Changes to a minibinder against a DUF3870 domain-containing protein

The binder covers a face of this Bacillota protein where several strands display aromatic and aliphatic side chains, bordered by loops, short helical stretches and charged residues. All structures, and all gains, losses and neutral effects described here, are computed rather than measured.

Target: MDSSIPSDKIPISLYIIGEARTNADNAITRIYGSFYMAFEVDRKTELVRSFNCTHTLALTEEYLSRLFLGKKFSEIGSWLDPILLQSYGGSSRRAIVSAYHDALKRFRSLSEYESKGT

Starting 66-residue binder: SDDDEDEPGNYELVMRLKKGDEPFIAAQDLRNRSKRQVRAIKEFFARAARKHGFEDIEIFIVKVSQ

The two are predicted to dock like this:
Amino acid sequence: MDSSIPSDKIPISLYIIGEARTNADNAITRIYGSFYMAFEVDRKTELVRSFNCTHTLALTEEYLSRLFLGKKFSEIGSWLDPILLQSYGGSSRRAIVSAYHDALKRFRSLSEYESKGT
Amino acid sequence: SDDDEDEPGNYELVMRLKKGDEPFIAAQDLRNRSKRQVRAIKEFFARAARKHGFEDIEIFIVKVSQ
């Protein structure tokens, strides 16, 4: 059985998508059905190298990027909710936290797969 | 018609990307989405990838049984 990715071509980063439900009257729900975040995470250091999210305002994505970029991905959960509660004036705080944890679950699953199956 | 565009369905998005010589694959289930929403999601992921220097972006959408 062939590997879908040769071992010498395994990327140094992971590309991870997180998803969260959003309220029915939210524009994100109408346009996308869910709130999505995408992370590029360095395999070795766990640092977030890239971030995007579905948004209606560019400033929202820029603000969230500043929170996530350069942080150790698995550690963000220890401070994300309180920082957003104190500093984020938008209505999507719970969706942001939920999408991050969805992505973190995917990250942990990929990490477990590598330790067992490679 | 526009009704077909708003009819909910189930899809899978599969994305293949490159950054330099490094390949990436990601997949996402898109449950209970209209075609209009799937198109917006595809555009979001394509735009996001290009912004961060990914190349050879291929995004495949497959409708799955409802």

Each mutant is compared with its parent, the best design so far. Every change is made in the binder.

The first mutant combines Q28F and N32D. Gln28 lies against target Ile17 and Tyr36 and hydrogen-bonds to Glu19, while Asn32 has no steady contact. With both in place, the binder is predicted to bind better, and it becomes the parent. Phe28 keeps the Ile17 contact, which plausibly suits a nonpolar ring, and Asp32 grazes target Arg21. Either change could be responsible.

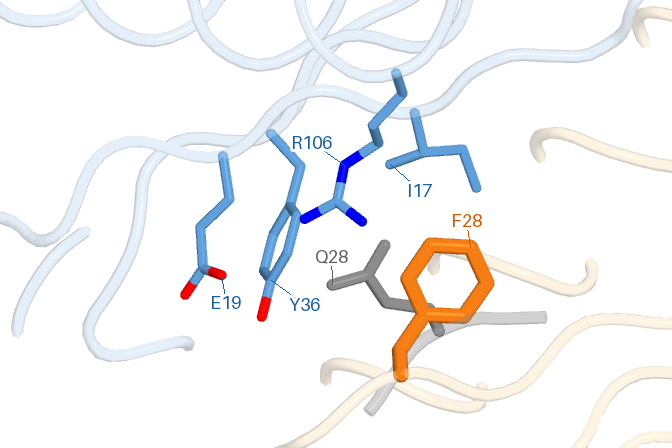
Q28F beside target Ile17, Glu19, Tyr36 and Arg106, with the old side chain gray, the new one orange and target residues blue. In every panel, a dashed line is a polar contact in that particular model; the text follows the consensus of the predictions, so the two can differ.

F44Y and A48H alter the second helix, where Phe44 rests on target Tyr36, Asn52, Cys53 and Thr54, and Ala48 brushes Tyr15, Ala38 and Asn52. After these changes, the binder shows a large predicted loss in affinity. No reliable bound arrangement emerges. Both add polar bulk, perhaps where there is little room.

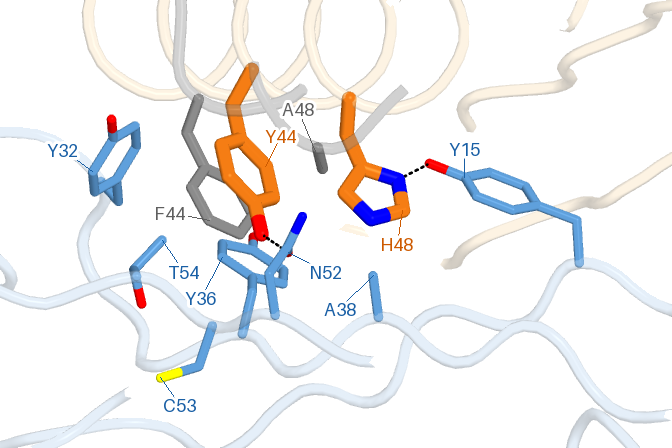
F44Y and A48H among target Tyr15, Tyr36, Ala38 and Asn52 to Thr54.

The next mutant carries E22D, Q37L and A48V. Gln37 hydrogen-bonds to the backbone of target Thr29 and Arg30, whereas Glu22 and Ala48 make only glancing contacts. The predicted affinity trails the parent's by far, and the binder's placement is uncertain. Leucine's side chain cannot form those bonds, which may contribute.

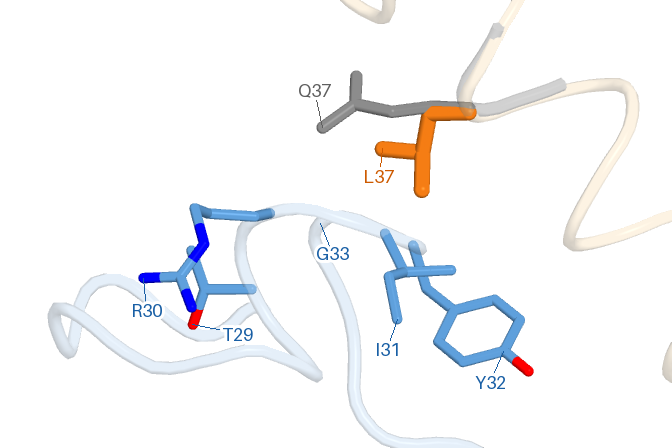
Q37L, laid onto the parent's pose, near target Thr29 to Gly33.

E22M, I41F and H52N follow. Glu22 skims target Ile12, Ile41 meets Tyr32 and Tyr36, and His52 lies among Tyr15, Ala38, Phe39, Ser50 and Phe51, hydrogen-bonding to Ser50 and Asn52. With this set, the binder is expected to bind far worse. It finds no dependable position, possibly because Phe41 crowds the tyrosines or the smaller residue at 52 covers too little.

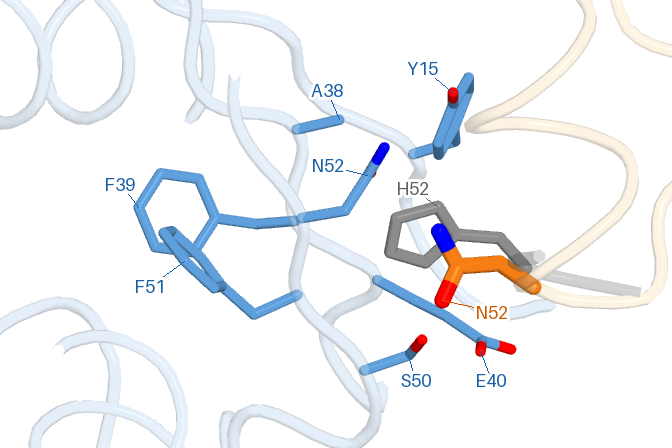
H52N, laid onto the parent's pose, near target Tyr15, Ala38 to Glu40 and Ser50 to Asn52.

I41V and H52F change the same two helix residues, the isoleucine against the target's tyrosine pair and the histidine on its strands. The binder shows a predicted gain in affinity, and both changes are carried forward. Val41 retains both tyrosines. Phe52 gives up the hydrogen bonds but spreads from target Tyr15 across Ala38 to Glu40 and Ser50 to Asn52, suggesting that nonpolar coverage matters more here.

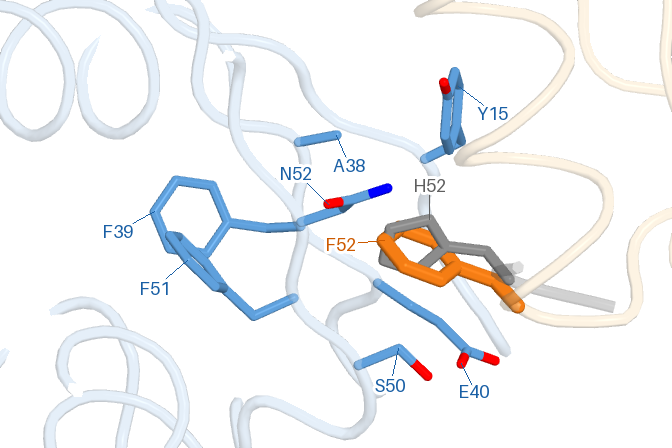
H52F against target Tyr15, Ala38 to Glu40 and Ser50 to Asn52.

E22M, A27Q, A40Y and V41W come together. Glu22 touches target Lys9 and Pro11, Ala27 grazes Arg106, and Ala40 and Val41 lie along Ile31, Tyr32 and Tyr36. The modelled affinity falls far below the parent's, without a trustworthy complex. Two large rings replacing small side chains may keep the helix from seating.

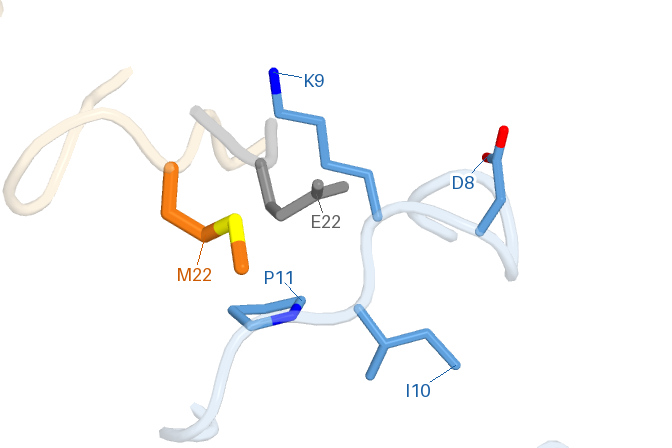
E22M near target Asp8 to Pro11.

E22D shortens the glutamate beside target Lys9 and Pro11, and V41L enlarges the valine against Tyr32 and Tyr36. With these in place, the binder is predicted to bind worse. Asp22 retains only Pro11. Leu41 still meets both tyrosines, but binder Phe44 loses target Ala38, so the helix may sit slightly differently.

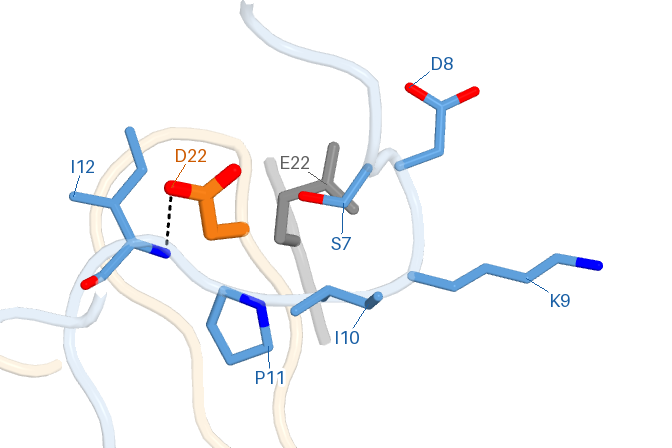
E22D near target Ser7 to Ile12.

V41A and F45W alter residues that share target Tyr36, with Val41 also touching Tyr32 and Phe45 touching Ile17. The binder then shows a computed loss in affinity. Trp45 preserves the phenylalanine's contacts, but Ala41 no longer reaches Tyr32, and binder Arg33 and Gln37 each lose a bond to the target backbone. Alanine may be too small.

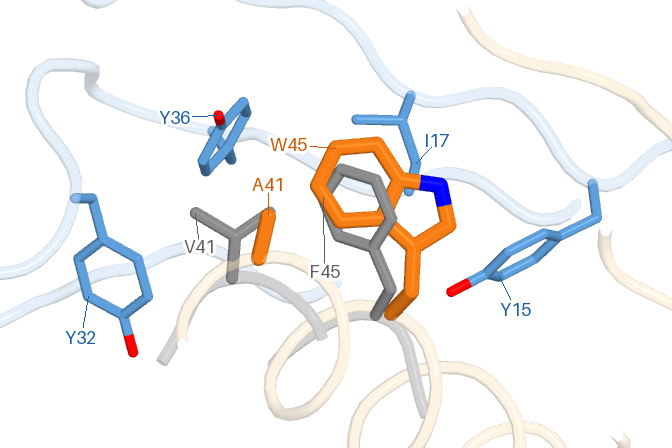
F45W and V41A beside target Tyr15, Ile17, Tyr32 and Tyr36.

F28E, Q37N, F44V and F52L replace the ring on target Ile17, the glutamine bonded to its backbone, and the two rings flanking its Ala38 and Asn52. The predicted affinity trails the parent's by a wide margin, and no convincing pose remains. Lost aromatic surface and a shorter amide are both plausible causes.

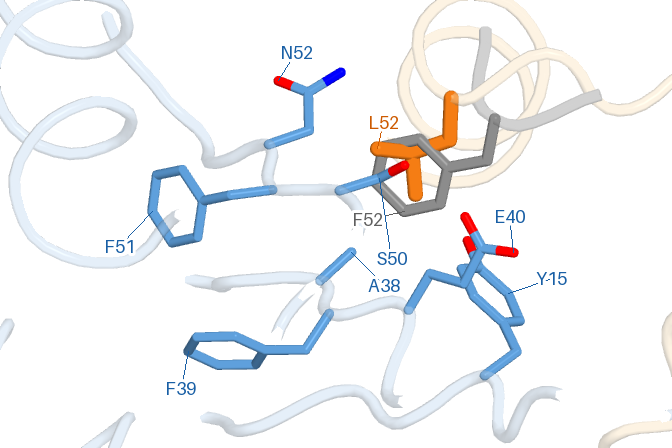
F52L near target Tyr15, Ala38 to Glu40 and Ser50 to Asn52.

Another mutant combines L30Q, R31S, R33I and K51R. Leu30 and Arg31 graze target Tyr36 and Arg21. Arg33 pairs with Glu19 and hydrogen-bonds to Ser34, Tyr36 and the Tyr32 backbone, while Lys51 pairs with Glu61. With these changes, the binder is expected to bind worse. Gln30 and Ser31 gain hydrogen bonds to the target, but both salt bridges disappear, and nonpolar Ile33 hardly engages. The lost polar contacts at 33 may outweigh the gains.

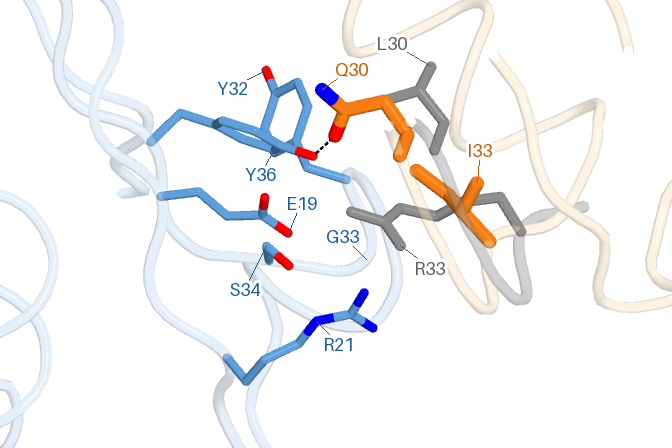
R33I and L30Q near target Glu19, Arg21, Tyr32 to Ser34 and Tyr36.

F28Q, V41I and F52H restore starting residues at the contacts with target Ile17, the tyrosine pair and the patch around Ala38. The result is a large predicted loss in affinity. Gln28 hydrogen-bonds to target Glu19 and Arg106 but leaves Ile17, and both His52 and Phe44 lose target Ala38. Poorer nonpolar packing is the likely reason.

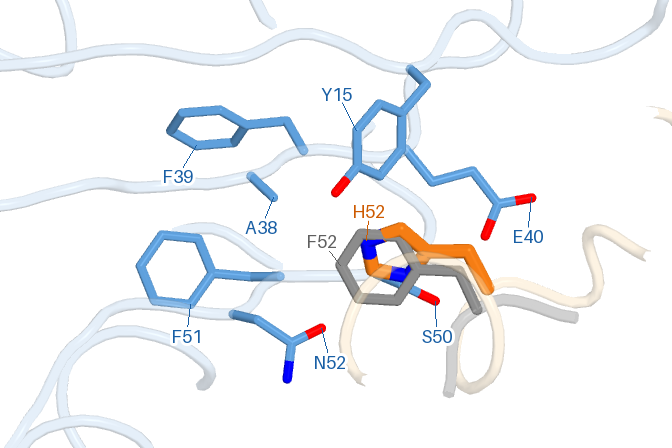
F52H against target Tyr15, Ala38 to Glu40 and Ser50 to Asn52.

E22R, F28E and R47E alter charge where the binder touches target Lys9 and Pro11, Ile17 and, faintly, Tyr32. The predicted affinity roughly equals that of the parent, which is retained. Arg22 shifts to target Ile12, and Glu47 has no steady contact. Glu28 keeps Ile17 and pairs with Arg106 but approaches acidic Glu19, so attraction and repulsion may cancel.

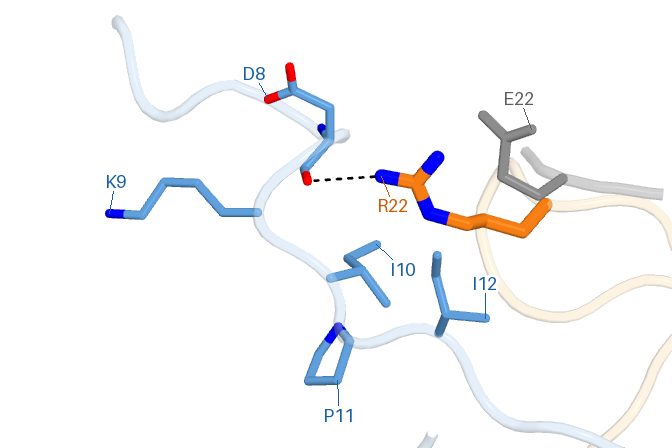
E22R near target Asp8 to Ile12.

A26V, R33H and F60E come next. Ala26 and Phe60 have no steady target contact, while Arg33 holds its polar network close to the like-charged target Arg21. With these in place, the binder is predicted to bind better and becomes the parent. His33 loses the Glu19 salt bridge but keeps hydrogen bonds to target Tyr36 and the Tyr32 backbone, and may relieve repulsion. Val26 brushes target Tyr15, Glu60 makes no steady contact, and Phe28 now also reaches target Glu19 and Tyr36.

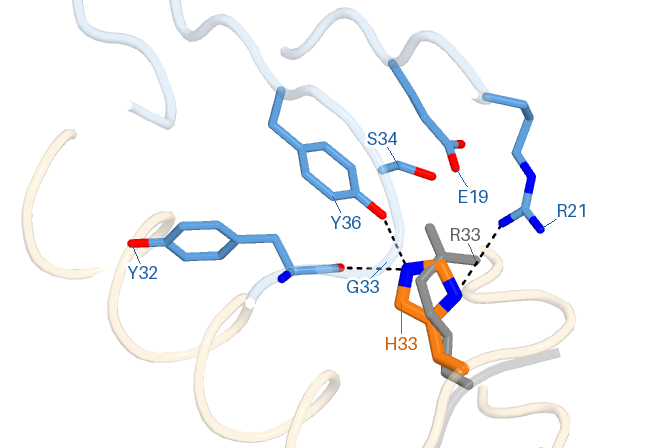
R33H near target Glu19, Arg21, Tyr32 to Ser34 and Tyr36.

V26L, Q37I and F44M replace the light contact with target Tyr15, the bonds to the Thr29 and Arg30 backbone, and the ring spanning Tyr36 to Thr54. The binder shows a steep computed loss in affinity and cannot be placed with confidence. As with earlier changes at 37 and 44, hydrophobicity alone seems a poor substitute for a fitted amide or ring.

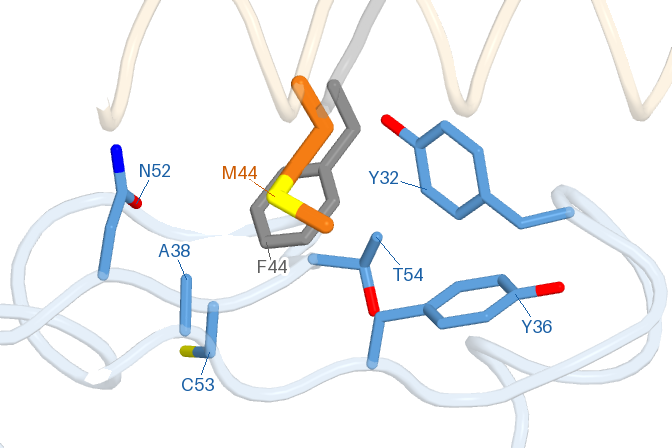
F44M near target Tyr32, Tyr36, Ala38 and Asn52 to Thr54.

E22S removes a glutamate that here touches target Ile12 and pairs with Arg43, and F44E replaces the ring over Tyr36, Ala38 and Cys53. The predicted affinity is far below the parent's. Ser22 keeps Ile12 without the salt bridge. Glu44 hydrogen-bonds to target Asn52 but abandons the ring's three partners and nears Glu61, probably adding repulsion to lost packing.

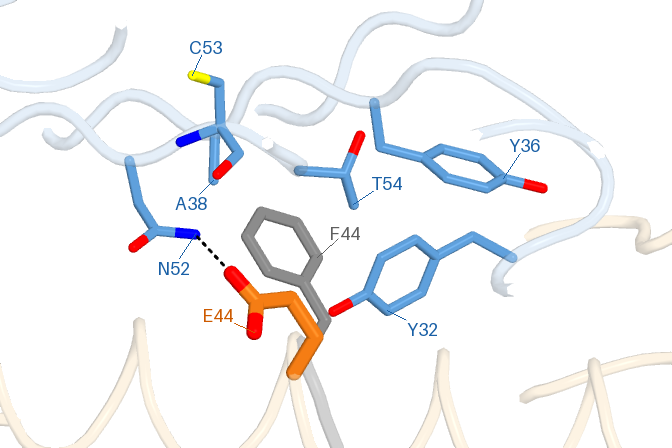
F44E near target Tyr32, Tyr36, Ala38 and Asn52 to Thr54.

L17M, L30A, K51N and V64L form one mutant. Leu17 rests on target Tyr15, Leu30 grazes Tyr36, Lys51 pairs with Glu61, and Val64 has no steady contact. With all four, the binder is predicted to bind better, and they are kept. Asn51 trades the salt bridge for a hydrogen bond to target Asn52, while the other three keep similar contacts. Binder Val26 settles onto target Tyr15, but the contacts do not single out a cause.

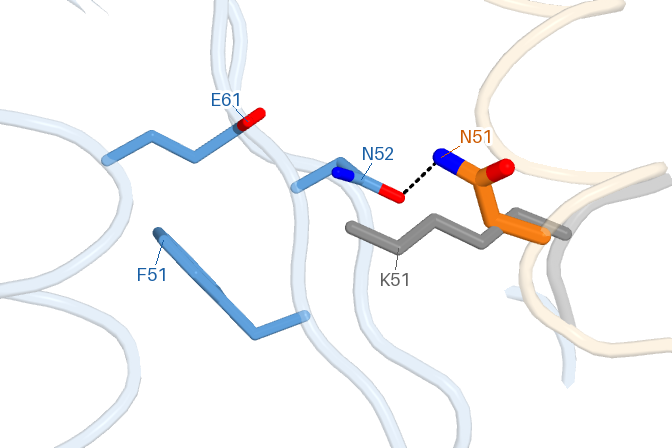
K51N near target Phe51, Asn52 and Glu61.

This mutant is the best design overall, with a confidently modelled interface and far better predicted binding than the start.

Final binder: SDDDEDEPGNYELVMRMKKGDEPFIVAFDARDHSKRQVRAVKEFFARAARNFGFEDIEIEIVKLSQ

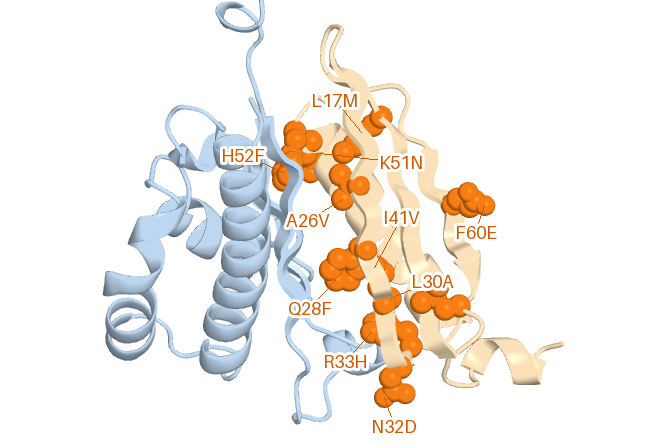
The final complex, with the target pale blue, the binder pale orange and side chains that differ from the start as orange spheres.

The predictions favor nonpolar coverage of the target's strands, although the changes always come in groups, so individual roles are inferred. Binder Phe44, Phe45 and Phe52 cover target Tyr15, Ile17, Tyr36, Ala38 and the stretch from Ser50 to Thr54. Binder Met15, Met17, Val26 and Phe54 also surround target Tyr15. Phe28 suits target Ile17, though glutamate appears tolerable there. Small side chains are favored at binder positions 40, 48 and 49, and valine at 41.

At the rim, the models favor binder Gln37 and His33 as hydrogen-bond partners for the target backbone from Thr29 to Tyr32. Binder Lys19, Asp32 and Arg47 pair with target Glu40, Arg21 and Glu61, respectively, while the original salt bridges at 33 and 51 seem dispensable. The predictions argue against replacing Gln37 or Phe44, placing large rings at 40 or 41, enlarging Ala48, or putting a smaller or more polar side chain in place of Phe52.